A binder for this site on a Pseudomonas kinase must cover a chemically mixed, largely helical surface. Acidic side chains lie beside nonpolar ones and exposed backbone, so burying one group risks depriving a polar neighbor of water.

The target sequence is: MTTTKKLIVLLSGPIAVGKTSLREKLISDFDFHTIQSSTYLKDLATTRKIDATRHNLQELGDSLDRESNFRWIVDNVALPLISSNPSYSRWIIDAVRKPEQVEHFRDAFGDSVLHVHLTSTEEILESRYNARKKSEDSSDRNIPYNEVTSHPNEQCSRSLITLANIVIDTSKLSPLEAANHICKRLKINTIN

The starting minibinder, of 64 residues, is: QREEIRRYARFAKKRYRRQRRRGDGVDLDEEAEEFLARAKEVFGKNSKESDDDLKREFYEILQE

Folding the sequences together gives this model.
């Protein structure tokens, strides 16, 4: 009988850095499972009779941060989900944006946590951001890149680089190369 | 802002102490240089303090 070690990757980085591509690669090729706070927020908004607009969900998340001392993602989302899926050993979340949230994951899961921060050049980030605004799946206003990057939430997310276990430059590594790098650190077999 | 750098330094201190308790042979000077480089990248455009001043404060926080 082997005891399956739980692994939890915390993924942070600036907008348009490639978090989605990397997360999807880890899910598809390395049997990772995602921890998502959005379903929890939408369900809570329904219970509180709040319209699930982007603005309201952000405010709800900020309120939960204050009410729970930043613990709600760990306590109400991650722990229940992991407990309900005891056969899943590899987890990823890219919704952490505050240093207290990173710390609470480390308090709850100890050495099972690897914090990965993605970086790239501002030129590449702006180019990717502008290309993605043409995507059909957004009702958002066309917010200029310099306005998005000056927002406090984006600045807080960028500051998590100071706490990360590893930093991966997505201008130098493809999604597969980044996933292999992470998996090598986690002692998971890599793929060529 | 200097106040934000110190806040993040306290979180980095917790990470360093966890590594030390695990027996990972972590070099304090290397950790301090790494934190300082990352902090300058995200905070440094508005910082007037010298690298030596920030490094000294980081060591003070770590020794608390």

Every structure and binding change here is a computed prediction, unconfirmed by measurement. The binder's first helix faces target Pro99, Glu100, Glu103, Asp107 and Leu163, and its second faces Ser159, Ile161 and Thr162. Residues numbered above 64 always belong to the target. Each design adds swaps to the running best, initially the starting binder.

## Design 1: positions 14, 18 and 43

Lys14Arg/Arg18Glu/Phe43Met ranks far worse, and no reliable complex emerges. Binder Arg18 originally forms salt bridges with target Glu103 and Asp107, so glutamate there plausibly brings repulsion. The swaps at Lys14, beside Glu103, and Phe43, against Ser159, may also contribute.

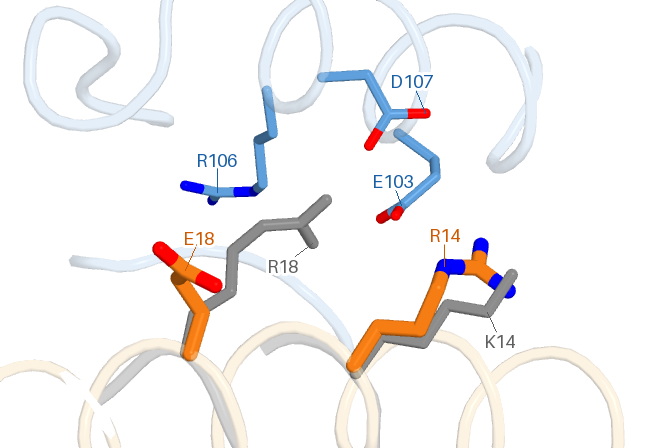
Arg18Glu and Lys14Arg overlaid on the earlier pose, with old side chains gray, new ones orange and target Glu103, Arg106 and Asp107 blue. Dashes in these pictures mark polar contacts in a single prediction; some don't hold up in repeat predictions, and the text doesn't count them.

## Design 2: positions 12 and 39

Ala12Val/Ala39Gly gives a large predicted loss and an uncertain placement. Both alanines only graze target Thr162, so contacts explain little. Valine and glycine favor helices less than alanine does, which may matter.

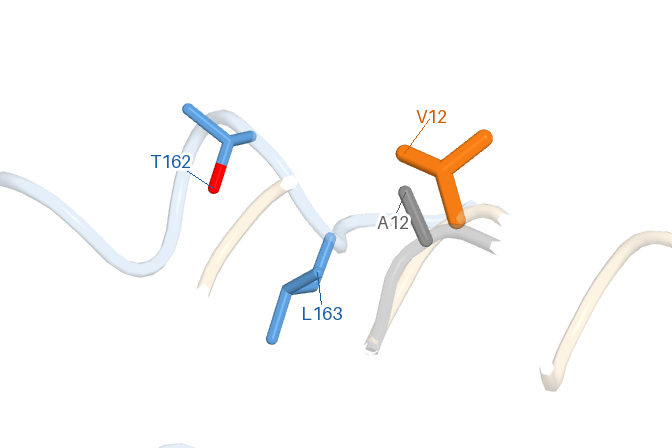
Ala12Val overlaid on the earlier pose, by target Thr162 and Leu163.

## Design 3: positions 11 and 17

Phe11Ala/Arg17Leu is expected to be a much weaker binder, with no dependable docking. Phe11 covers target Pro99, Glu100, Glu103 and Leu163, which a methyl group could hardly span. Arg17 has no lasting contact, making the lost ring the likelier cause.

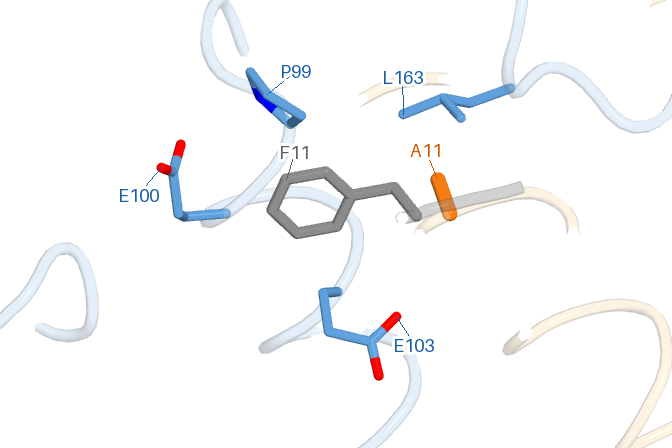
Phe11Ala overlaid on the earlier pose, among target Pro99, Glu100, Glu103 and Leu163.

## Design 4: positions 18 and 22

Arg18Tyr/Arg22Gly ranks about level and is not kept. The arginines' salt bridges to Glu103, Asp107 and Asp111 vanish, while Tyr18 rests against target Arg106 and Gly110. Binder Lys14 now pairs with Glu103 and Asp107, perhaps compensating.

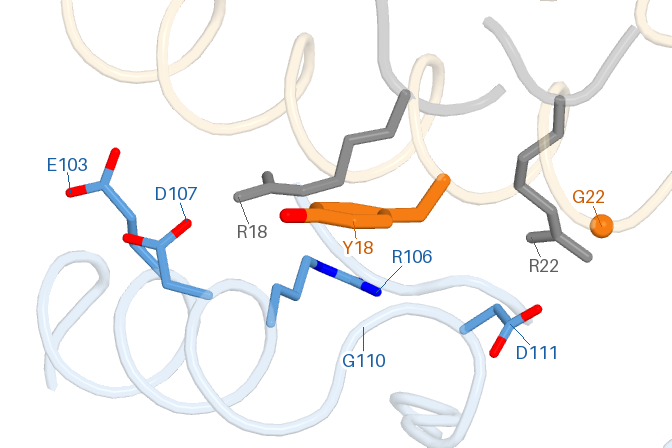
Arg18Tyr and Arg22Gly near target Glu103, Arg106, Asp107, Gly110 and Asp111.

## Design 5: positions 15 and 42

Arg15Leu/Val42Ala is predicted to bind more tightly and becomes the running best. Position 15 trades a hydrogen bond to the Ala164 backbone for nonpolar contact with Leu163, a natural partner for leucine. Ala42 still meets Ser159, and binder Glu41 gains contact with Ile161. Either swap could be responsible.

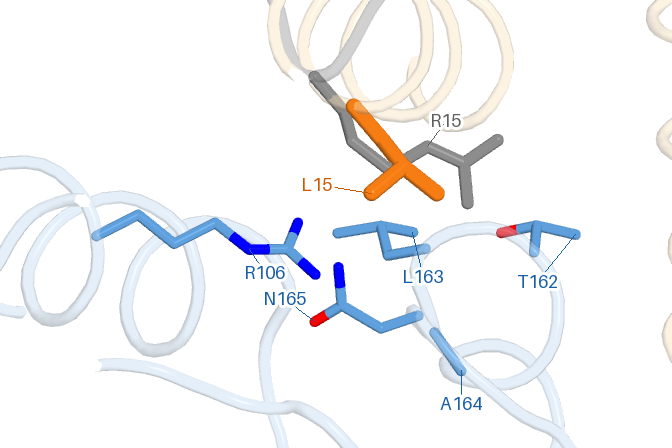
Arg15Leu beside target Arg106, Leu163 and Ala164.

## Design 6: positions 11, 38 and 42

Phe11Ile/Arg38Pro/Ala42Val ranks worse. Ile11 keeps the ring's partners and Val42 adds Ile161, but Pro38 forfeits arginine's hydrogen bonds to the backbone of Ile161 and Ala164. Proline may also distort the second helix, and Glu41 loses Ile161.

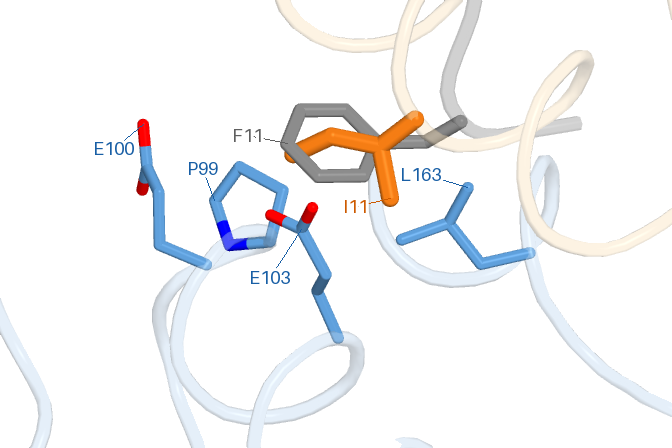
Phe11Ile among target Pro99, Glu100, Glu103 and Leu163.

## Design 7: positions 11 and 46

Phe11Leu/Asn46Thr is predicted to bind far more weakly. Leu11 retains Pro99, Glu103 and Leu163 but loses Glu100, while loop position 46 stays clear of the target. A flat ring may fit better here, though so small a contact change hardly explains the drop.

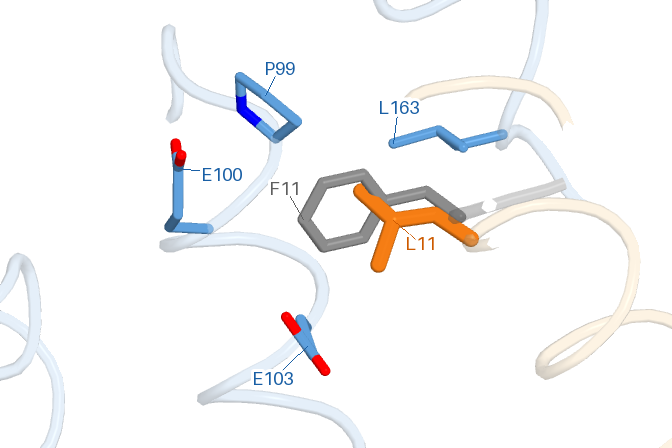
Phe11Leu with target Pro99, Glu100, Glu103 and Leu163.

## Design 8: positions 7 and 43

For Arg7Phe/Phe43Arg the predicted loss is large, and the binding mode is unresolved. Phenylalanine offers no polar group to replace Arg7's salt bridge with Glu100, and arginine puts a charge where Phe43 lay against Ser159. Either could be costly.

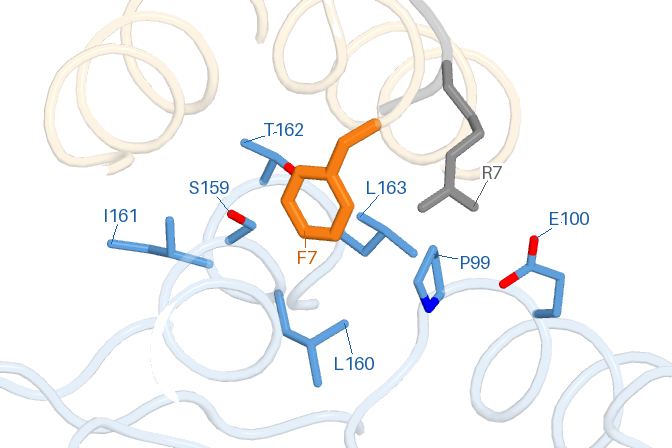
Arg7Phe overlaid on the earlier pose, with target Pro99, Glu100 and Leu163.

## Design 9: positions 18, 41 and 43

Arg18Glu/Glu41Arg/Phe43Val ranks far worse and yields no trustworthy complex. In the running best, Arg18 lies against like-charged target Arg106, yet reversing its charge brings no evident benefit, perhaps because acids lie nearby. The swaps also replace Glu41, which hydrogen-bonds to Thr119, and the ring against Ser159.

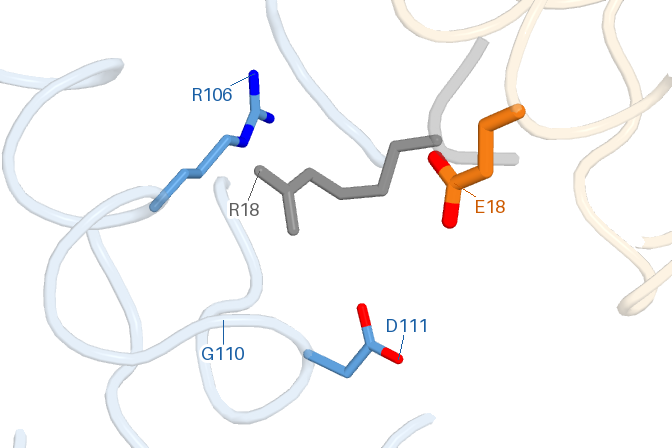
Arg18Glu overlaid on the earlier pose, near target Arg106, Gly110 and Asp111.

## Design 10: positions 8, 12 and 46

Tyr8Leu/Ala12Gly/Asn46Gln is expected to be a far weaker binder. Leu8 keeps Pro99 and Ser159 but no longer reaches Leu163. Gly12 merely brushes the target and Gln46 makes no lasting contact. Reduced coverage and a looser first helix are both plausible causes.

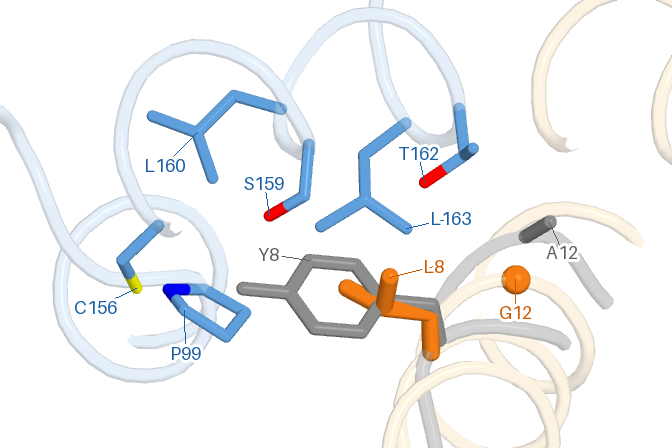
Tyr8Leu and Ala12Gly facing target Pro99, Ser159, Thr162 and Leu163.

## Design 11: positions 12 and 15

Ala12Leu/Leu15Asn brings a large predicted loss, with its position on the target in doubt. Polar asparagine seems a poor substitute for Leu15 against Leu163. Leu12 would add nonpolar bulk beside Thr162, and the two effects cannot be separated.

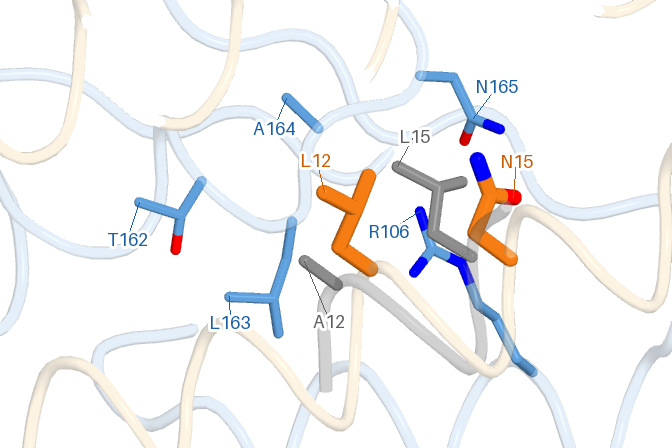
Leu15Asn and Ala12Leu overlaid on the earlier pose, by target Thr162, Leu163 and Ala164.

## Design 12: positions 7, 24 and 39

Arg7Tyr/Asp24Glu/Ala39Val ranks better, and all three swaps carry forward. Tyr7 replaces the salt bridge to Glu100 with a hydrogen bond and leans on Pro99, pairing a ring with the polar group phenylalanine lacks. Glu24 gains a salt bridge to target Arg185, while Val39 still only skims Thr162. Ala42 exchanges Ser159 for a backbone hydrogen bond to Gln155, which Phe43 also meets. No single swap can take the credit.

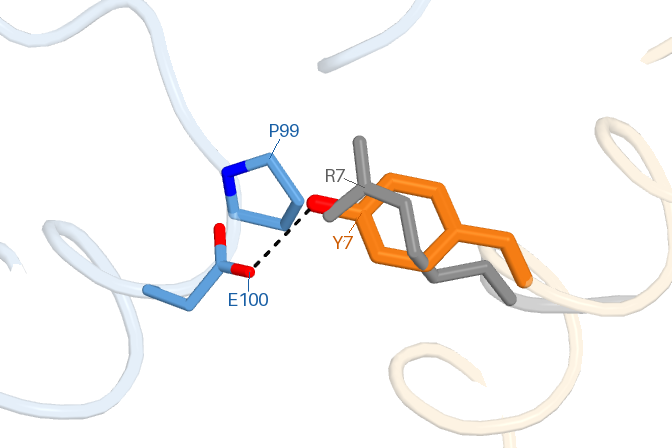
Arg7Tyr beside target Pro99 and Glu100.

## Design 13: positions 8 and 35

Tyr8Gln/Phe35Trp is predicted to bind much more weakly. Gln8 hydrogen-bonds to Ser159 and Thr162 but leaves Pro99, as does Tyr7, and Trp35 meets Thr162 more lightly than phenylalanine did. The Arg18–Asp107 and Ala42–Gln155 links also disappear. The new hydrogen bonds apparently cannot offset these losses.

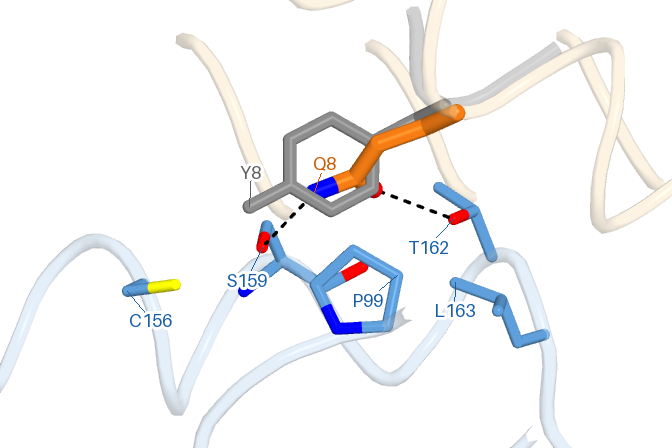
Tyr8Gln near target Pro99, Ser159 and Thr162.

## Design 14: positions 12 and 59

Ala12Arg/Tyr59Leu leaves the ranking essentially unchanged and is set aside. Arg12 reaches beyond alanine to hydrogen-bond with the backbone of Thr162 and Ala164. However, Tyr8 loses Thr162, and Leu15 shifts from Leu163 and Asn165 to Arg106, possibly canceling the benefit. Position 59, in the third helix, stays off the interface.

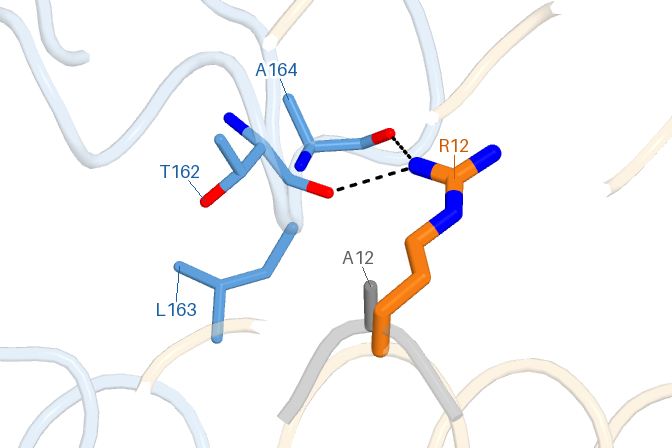
Ala12Arg with target Thr162, Leu163 and Ala164.

## Design 15: positions 4, 11 and 38

Glu4Tyr/Phe11Trp/Arg38Lys ranks far worse, without a credible docked structure. Tryptophan may be too large for Phe11's place between Pro99 and Leu163, and lysine may not reproduce Arg38's backbone hydrogen bonds. Glu4 had only faint contact with Gln155. The cause remains open.

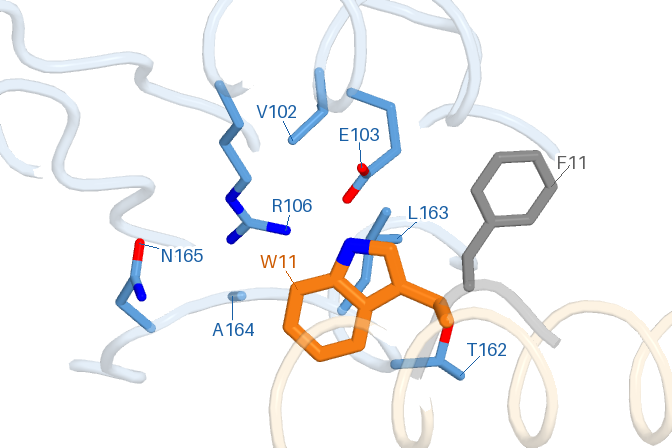
Phe11Trp overlaid on the earlier pose, near target Glu103, Arg106 and Leu163.

## Design 16: positions 12 and 54

Ala12Arg/Leu54Ile gives a predicted gain and becomes the running best. Arg12 again bonds to the Thr162 and Ala164 backbone, but now Tyr8 keeps Thr162 and Leu15 keeps Leu163, which may explain the difference from Design 14. The Leu15–Asn165 and Glu24–Arg185 contacts lapse. Position 54, in the third helix, makes no lasting contact, so any effect is probably indirect.

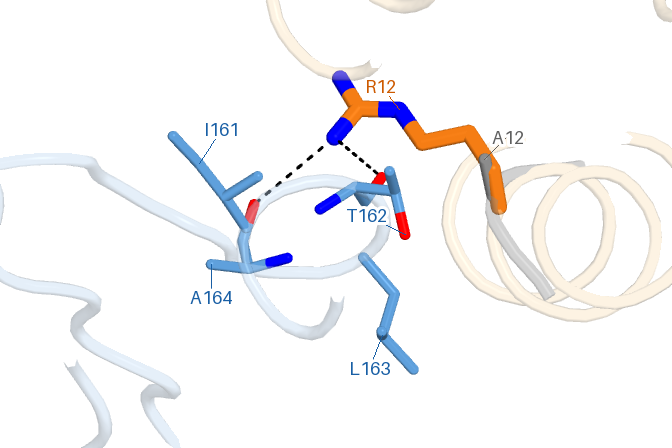
Ala12Arg beside target Ile161, Thr162, Leu163 and Ala164.

## Design 17: positions 38 and 42

Arg38Pro/Ala42Val is expected to be a much weaker binder and finds no reliable placement. Proline cannot donate Arg38's hydrogen bonds to Ile161 and Ala164, and valine may disturb Ala42's backbone bond to Gln155. This pair, also present in Design 6, thus fares poorly even with Phe11 intact.

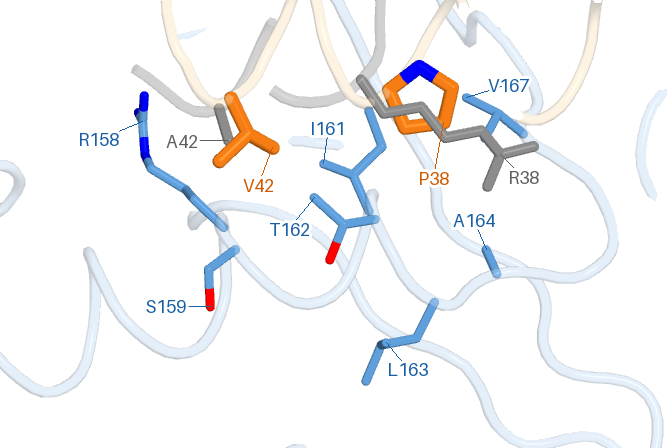
Arg38Pro and Ala42Val overlaid on the earlier pose, by target Ser159, Ile161, Thr162 and Ala164.

## What the site asks of a binder

Design 16 is the overall best, ranking far better than the start, with a confidently predicted interface. It carries Arg7Tyr/Ala12Arg/Arg15Leu/Asp24Glu/Ala39Val/Val42Ala/Leu54Ile.

Its sequence is: QREEIRYYARFRKKLYRRQRRRGEGVDLDEEAEEFLARVKEAFGKNSKESDDDIKREFYEILQE

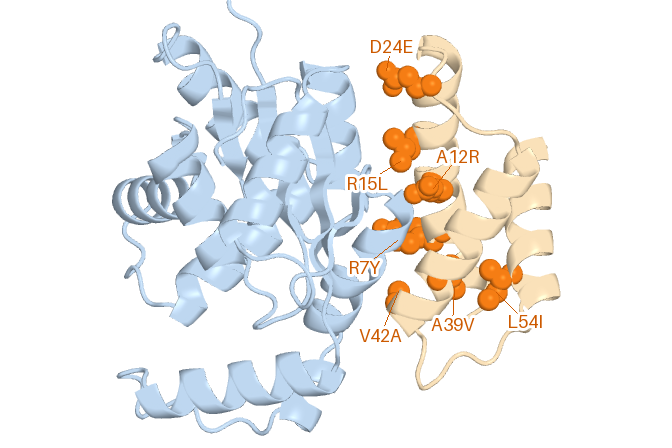
The final complex, with the target pale blue, the binder pale orange and side chains changed from the start as orange spheres.

Because swaps came in groups, each positional preference is an inference. The predictions favor an aromatic core on the first helix: Tyr7, Tyr8 and Phe11 around target Pro99, with Tyr7 hydrogen-bonding to Glu100 and Leu15 joining Phe11 against Leu163. They favor arginines at 12 and 38, whose long side chains can donate hydrogen bonds to the target backbone from Ile161 to Ala164. On the second helix, the preferred design keeps Phe35 against Thr162, Glu41 by Thr119 and Ile161, and small Ala42 and aromatic Phe43 at Gln155.

Arg18 and Arg22 complement the acidic edge, though they appear replaceable, perhaps because Lys14 can step in. The predictions argue against glutamate at 18, replacing the rings at 8, 11 or 43, proline at 38, and glycine at helical positions 12 or 39.